Q: What is the target, and where does the binder sit?

A: It is an NTF2-related export protein from a flowering plant. A helical minibinder of 76 residues is modelled against a site made of helices and a nearby stretch of strand and loop. Both the structures and the effects on binding are computed, and neither has been tested experimentally.

Q: The target sequence is: MAETNKGRSEEEVARAFVNHYYHLFDNDRFSLFTLYSSTSLLTFEGQKIYGVEDIFNKLKQLPFDQCRHLISTVDSQPSSMAGGCGGILVFVSGSIQLHGEDHPLRFSQTFHLVPLPQGSFFVQNEMFRLNYG

The starting binder, our first parent sequence, is: MKLSEKEERVLELMKFHAFLTIIMKPDLSTEEFQALYAEDIREILKKEDPEATEEDIQRVRQAFKIFVEEFKKERQ

The two are predicted to dock like this:
């Protein structure tokens, strides 16, 4: 057995990440650039966006000023990576309340968190989808 | 201790990473924790503010150390 608390650690990391990610998004979206690398890929409503600079520019331009994310579910599981280091897949669903709008937007979002040597993580892959219906 | 706007942004990034690091490496001392991020603080601050001095870098490092001390106490 490689790690005694591996499953708990990944679940705890995923929840901490989600908590802080949406706090930054809702309050200081410009700080999000620090979570991505030159190899990161964001798929936003089907549009593929490569690398930290382009991802950050996309996030800055989104019409989500004065938004509030309300998270309904957070699921996570460990992922296999080359070299045996533990990545974490995170699935999030919830709603986004925009200022001045009567009805929140429903969304689903995924992250693939990849470990950093310090024991933190960066976002290697992300997909975002508004859920109509 | 008063941090500039750029120094505050660097500190907030370090705090975000610290939340994840302490989960994965709970046995690190405060000194080990600070050493782990000391060069990241320098590199990121110099990128945000190429005019940053050694005094500026140490100010952010000290603020980070204080945060880690408080955060570790809360996890007790």
């Amino acid at each position: 057995m490689a790690e005694t608390n591996k499953g708990r650690s990944e679940e705890e990391v995923a929840r901490a990440f989600v908590n802080h990610y949406y706090h930054l998004f809702d309050n200081d979206r410009f700080s999000l650039f620090t979570l991505y690398s030159s190899t990161s890929l964001l798929t936003f409503e089907g549009q593929k966006i490569y690398g930290v600079e382009d991802i950050f520019n996309k996030l800055k331009q989104l019409p989500f000023d004065q938004c509030r994310h309300l998270i309904s579910t957070v699921d996570s599981q460990p992922s296999s990576m080359a070299g045996g280091c533990g990545g974490i897949l995170v699935f999030v669903s919830g709603s986004i309340q925009l200022h001045g709008e009567d009805h929140p937007l429903r969304f689903s979002q995924t992250f693939h968190l990849v470990p950093l040597p310090q024991g933190s993580f960066f976002v290697q892959n992300e997909m975002f989808r508004l859920n109509y219906g | 201790m008063k941090l500039s706007e750029k120094e505050e942004r660097v500190l907030e990034l370090m705090k975000f990473h610290a939340f994840l690091t302490i989960i994965m490496k709970p046995d690190l001392s405060t000194e080990e924790f600070q050493a782990l991020y000391a060069e990241d603080i320098r590199e990121i601050l110099k990128k945000e503010d190429p005019e940053a001095t050694e005094e500026d870098i140490q100010r952010v490092r000290q603020a980070f150390k204080i945060f880690v001390e408080e955060f570790k106490k809360e996890r007790q």

Binder Lys25, in a loop, hydrogen-bonds to the backbone of target Pro117 and touches target Gln118. Does methionine in its place improve predicted binding?

A: No, it is a large regression. The mutant cannot be placed reliably, perhaps because methionine's side chain cannot donate that hydrogen bond.

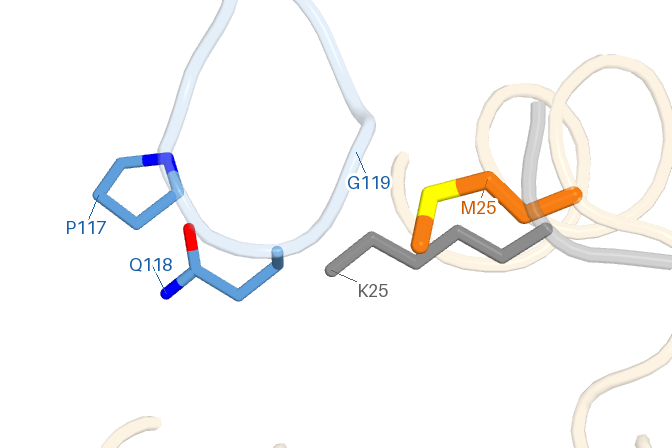
Methionine (new, orange) in place of Lys25 (old, gray), overlaid on the parent pose beside target Pro117, Gln118 and Gly119 (blue). Dashes in these pictures mark polar contacts in a single prediction; the description keeps to bonds found in a majority of the models.

Q: Thr21, in the binder's first helix, hydrogen-bonds to the backbone of target Gln118. Is complex formation favoured or disfavoured by leucine there?

A: Strongly disfavoured, in the prediction, with no dependable binding arrangement. Leucine lacks the hydroxyl that probably secures this helix to the target loop.

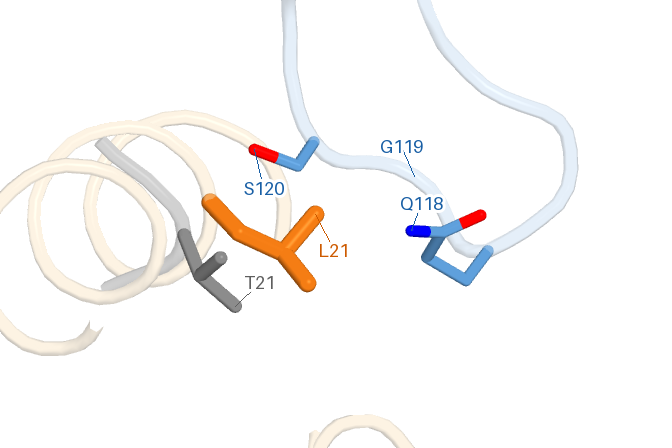
Leucine in place of Thr21, near target Gln118, Gly119 and Ser120.

Q: Binder Leu20, on the same helix, nestles against target Ala16, Phe17, Ser120 and Phe121. Does phenylalanine in its place damage binding?

A: It does; predicted binding suffers. The placement becomes uncertain, and the ring may be too bulky for this largely nonpolar spot.

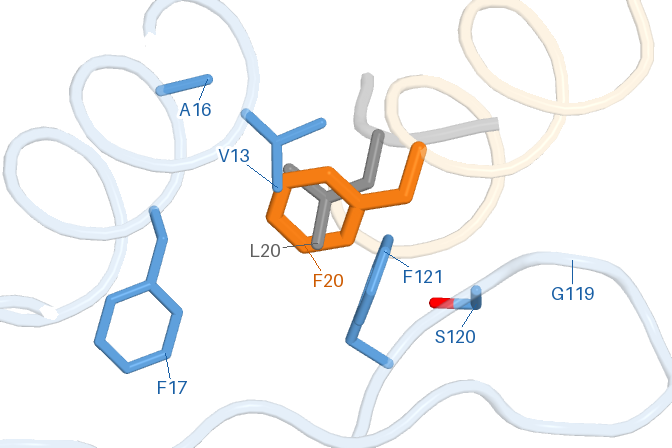
Phenylalanine in place of Leu20, near target Ala16, Phe17, Ser120 and Phe121.

Q: Ile23, late in the binder's first helix, rests on target Glu12 and Val13. How does tyrosine there change binding?

A: It sharply erodes predicted binding. No convincing complex emerges; a long ring with a polar tip may not fit where compact isoleucine does.

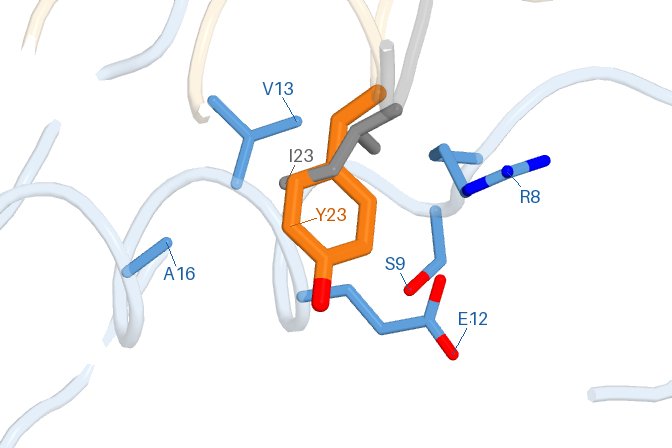
Tyrosine in place of Ile23, near target Ser9, Glu12 and Val13.

Q: Tyr37, in the binder's second helix, lies against target Gln118. What is the predicted binding consequence of tryptophan there?

A: None, or close to it, so the parent sequence stays. Tryptophan touches target Gln118 and Ser120, but binder Thr21 loses its hydrogen bond and binder Met24 leaves target Gly119. Gains and losses may cancel.

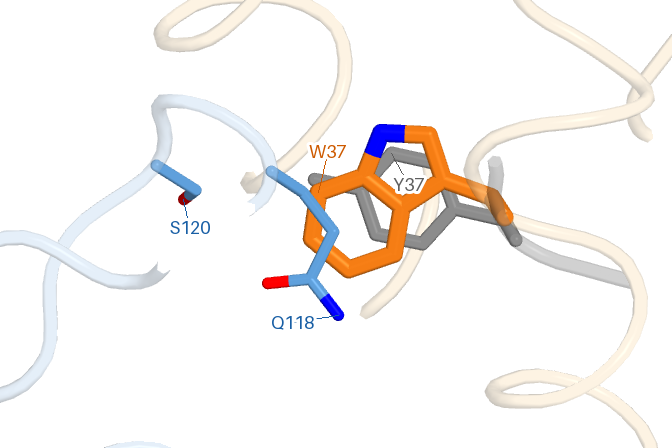
Tryptophan in place of Tyr37, near target Gln118 and Ser120.

Q: Binder Glu12, in the first helix, has no lasting target contact. Would you estimate that tyrosine in its place strengthens, weakens or preserves binding?

A: Strengthens, by this estimate, and the mutant becomes the parent sequence. Tyrosine lies against target His20 and His23, hydrogen-bonding to the latter. Other contacts come and go along the helix, but the likely benefit is an aromatic ring reaching the histidines.

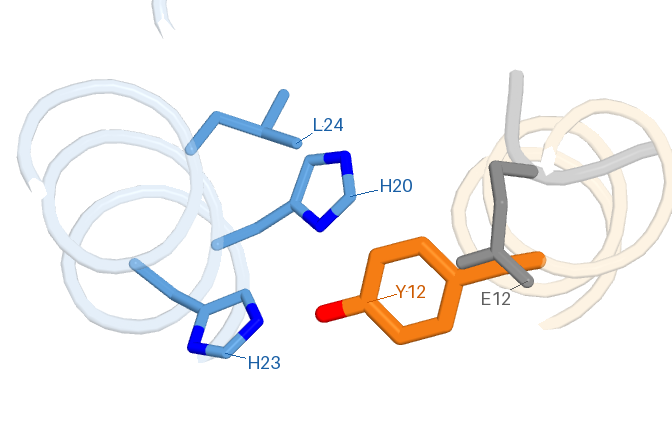
Tyrosine in place of binder Glu12, near target His20, His23 and Leu24.

Q: Is leucine in place of binder Tyr37, the neighbour of target Gln118, an improvement?

A: No, a large predicted regression, without a trustworthy pose. Since tryptophan is tolerated, this position seems to need the reach or flat face of an aromatic ring.

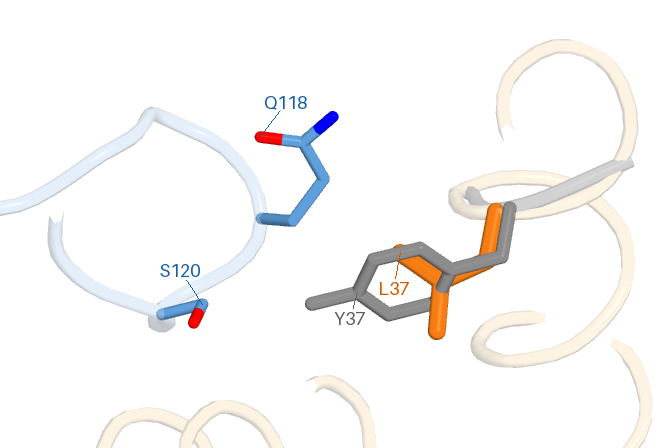
Leucine in place of Tyr37, overlaid on the parent pose near target Gln118 and Ser120.

Q: Does histidine in place of binder Thr21, which bonds to the backbone of target Gln118, favour or disfavour the complex?

A: It heavily disfavours it in the model, leaving the binder's position unresolved. Histidine can form hydrogen bonds yet fares like leucine, suggesting that small size matters too.

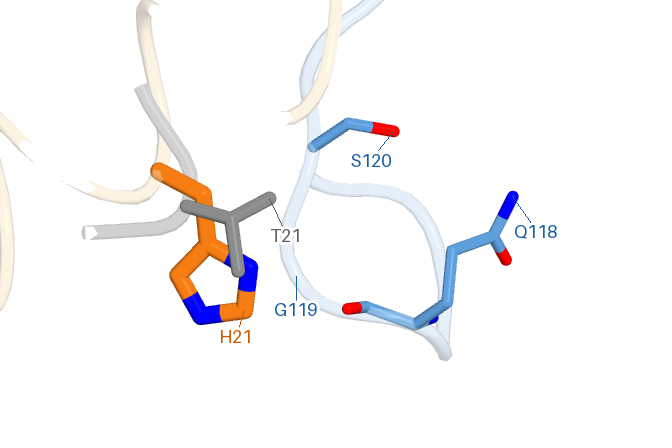
Histidine in place of Thr21, near target Gln118, Gly119 and Ser120.

Q: Binder Ile23 now touches target Ser9, Glu12 and Val13. Does arginine there harm binding?

A: It does; predicted binding suffers badly. No reliable pose supports a salt bridge to target Glu12. Together with tyrosine, this suggests a need for a compact nonpolar side chain.

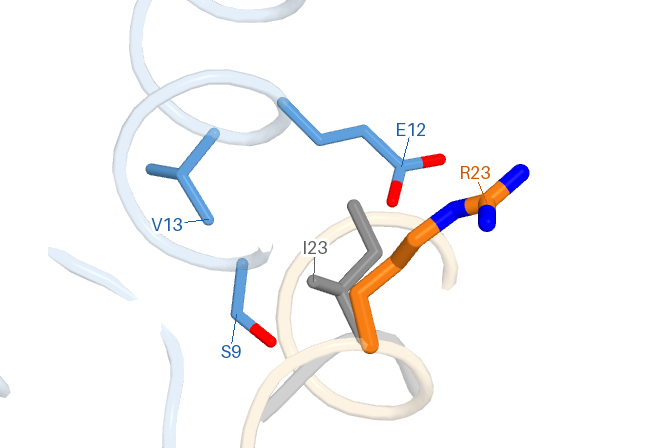
Arginine in place of Ile23, overlaid on the parent pose near target Ser9, Glu12 and Val13.

Q: Binder Leu20 now sits against target Val13, Ser120 and Phe121. What does threonine there do to binding?

A: It erodes modelled binding. Threonine keeps target Val13 and hydrogen-bonds to target Ser120 but loses target Phe121, while binder Thr21 and Asp40 lose their bonds to target Gln118. Leucine apparently fills this space better than either a smaller polar group or a larger ring.

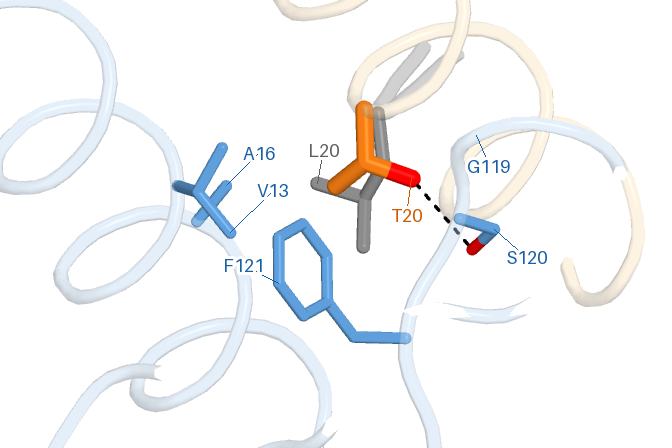
Threonine in place of Leu20, near target Val13, Ser120 and Phe121.

Q: Leu13, in the binder's first helix, touches target Leu24 and Ser31. What is the consequence of valine in its place?

A: Essentially none for predicted binding, so the parent sequence keeps leucine. Valine meets target Thr34 instead, while binder Tyr12 gains target Leu24 and binder Met24 regains target Gly119. It looks like an even trade.

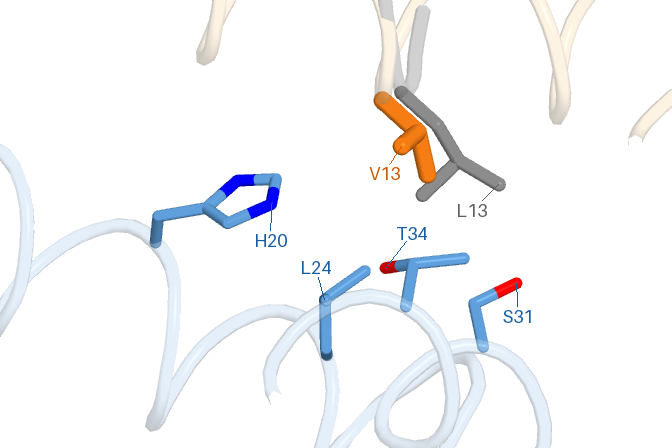
Valine in place of Leu13, near target Leu24, Ser31 and Thr34.

Q: Glu48, in the binder's second helix, makes no consistent contact. Does phenylalanine there strengthen, weaken or preserve binding?

A: Strengthens it greatly, by this estimate, and the substitution joins Tyr12 in the parent sequence. The new ring meets target Phe33, probably covering a hydrophobic surface poorly suited to charged glutamate.

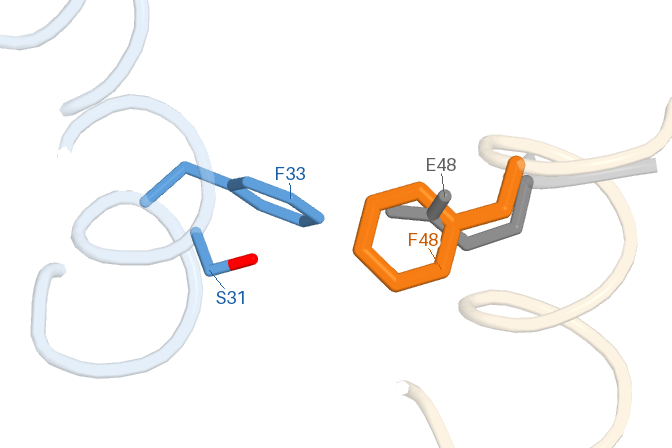
Phenylalanine in place of Glu48, near target Ser31 and Phe33.

Q: Binder Phe16, midway along the first helix, contacts target Ala16, Phe17, His20 and Leu35. Does histidine there improve binding?

A: No, a large regression is predicted. Histidine hydrogen-bonds to target His20 and touches target Leu24, but the other partners are lost and the binder shifts, pulling its Tyr12 off the target histidines. The nonpolar ring probably anchors the pose.

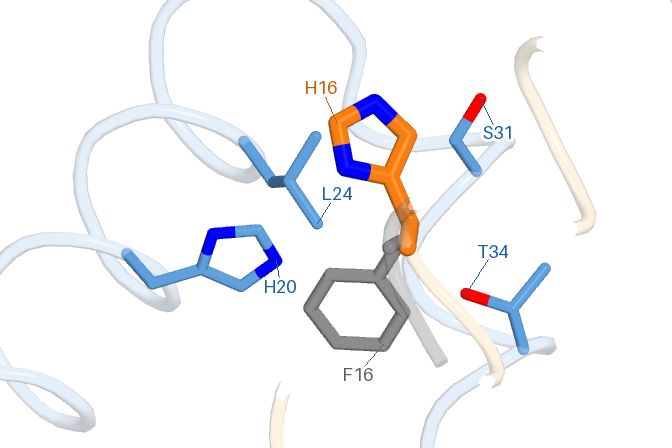
Histidine in place of Phe16, with the parent overlaid on the new pose, near target His20, Leu24, Ser31 and Thr34.

Q: Lys47, in the binder's second helix, leans on target Phe33. Is complex formation favoured or disfavoured by leucine there?

A: Neither; predicted formation is about the same, and lysine stays. Leucine touches the same ring, so either side chain's hydrocarbon portion may suffice.

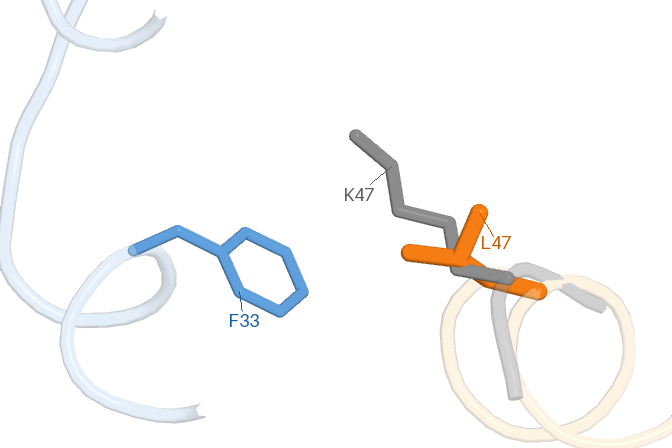
Leucine in place of Lys47, near target Phe33.

Q: Binder Phe48 also rests on target Phe33. Does leucine in its place damage binding?

A: It does; computed binding suffers. Leucine holds no stable target contact, suggesting that hydrophobicity is not enough without the ring's reach and shape.

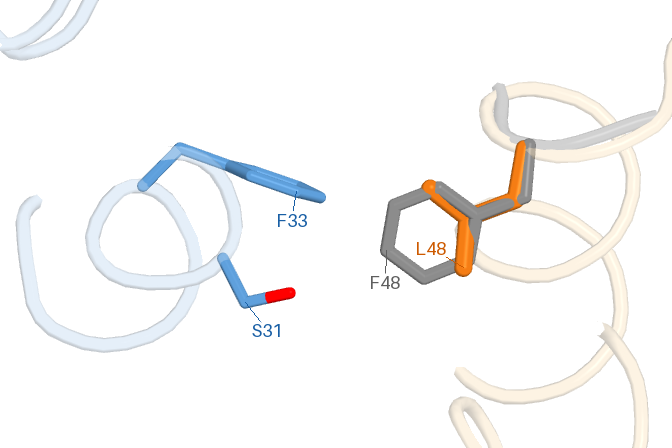
Leucine in place of Phe48, near target Ser31 and Phe33.

Q: With binder Phe48 present, how does binding change with valine in place of binder Leu13, which still touches target Leu24 and Ser31?

A: It boosts predicted binding, and this mutant becomes the parent sequence. Valine keeps target Leu24. Binder Tyr12 gains target Leu24, binder Phe48 gains target Ser31, and binder Arg9 settles against target Asp28 while losing a hydrogen bond to Ser31. The smaller side chain may let Phe48 seat better, which could explain the earlier neutral result.

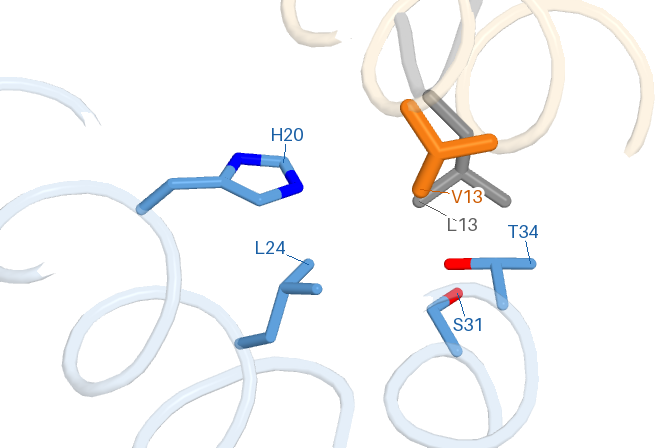
Valine in place of Leu13, near target His20, Leu24, Ser31 and Thr34.

Q: Phe19, in the binder's first helix, covers target Glu12 and Ala16. What is predicted for binding with asparagine there?

A: Decline. Asparagine hydrogen-bonds to target His20, but the ring's contacts disappear and neighbouring packing rearranges. The polar bond apparently cannot replace that broad surface.

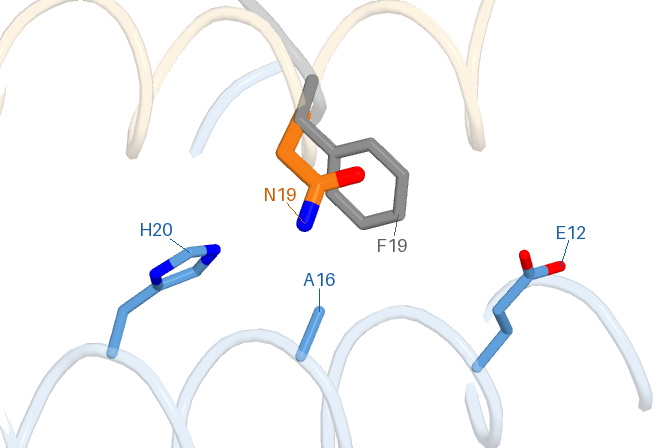
Asparagine in place of Phe19, near target Glu12, Ala16 and His20.

Q: Arg9, early in the binder's first helix, forms a salt bridge with target Asp28. What is your best estimate for glutamate there?

A: It weakens binding, by this estimate. The bridge gives way to neighbouring negative charges, which probably repel.

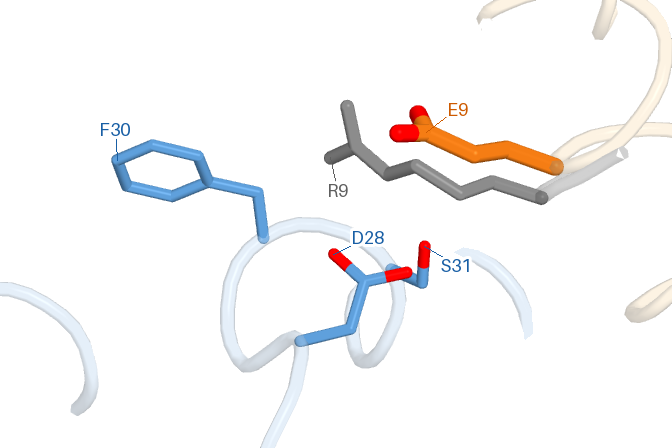
Glutamate in place of Arg9, near target Asp28, Phe30 and Ser31.

Q: Does asparagine in place of binder Arg9, the partner of target Asp28, improve on the parent sequence?

A: No, it is a predicted regression. Asparagine only grazes the aspartate. Since a neutral residue also loses ground, the salt bridge itself seems to matter.

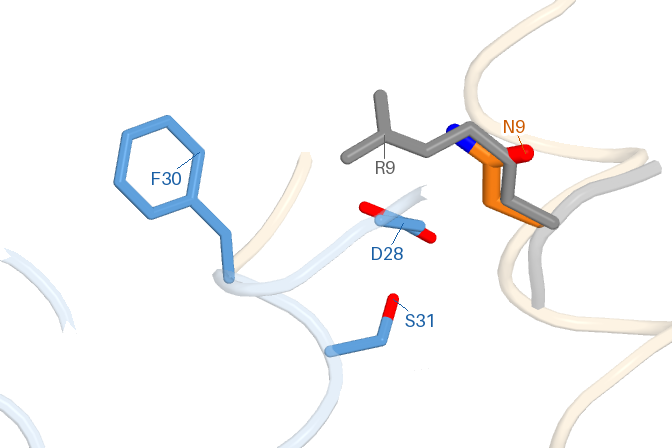
Asparagine in place of Arg9, near target Asp28, Phe30 and Ser31.

Q: Which design comes out best overall?

A: The binder with tyrosine in place of Glu12, valine in place of Leu13 and phenylalanine in place of Glu48. It is predicted to bind far better than the start, with a confidently modelled interface.

Its sequence is: MKLSEKEERVLYVMKFHAFLTIIMKPDLSTEEFQALYAEDIREILKKFDPEATEEDIQRVRQAFKIFVEEFKKERQ

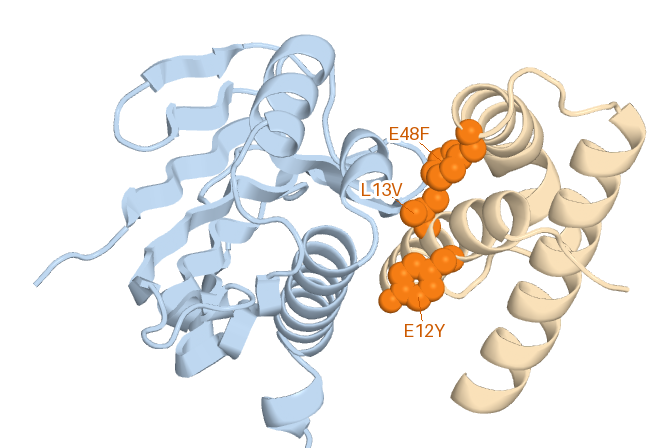
The final complex, with the target pale blue, the binder pale orange and the side chains that differ from the start as orange spheres.

Q: What does this target want from a binder?

A: The predictions favour a nonpolar face on the binder's first helix: rings at Phe16 and Phe19 and aliphatic Leu20 and Ile23, covering the patch around target Val13, Ala16, Phe17 and Phe121. At the target's Pro117 and Gln118 loop, they favour hydrogen bonds to the backbone from binder Thr21 and Lys25, with an aromatic at binder position 37.

Further out, they reward binder Tyr12 against the target histidines, binder Phe48 against target Phe33, and positive binder Arg9 beside target Asp28. Valine at binder position 13 helps only in the parent carrying Phe48, while position 47 accepts lysine or leucine.

On the binder, the predictions argue against bulkier side chains at 20, 21 and 23, polar replacements at 16, 19 and 20, leucine for the rings at 37 and 48, and giving up Arg9 or Lys25.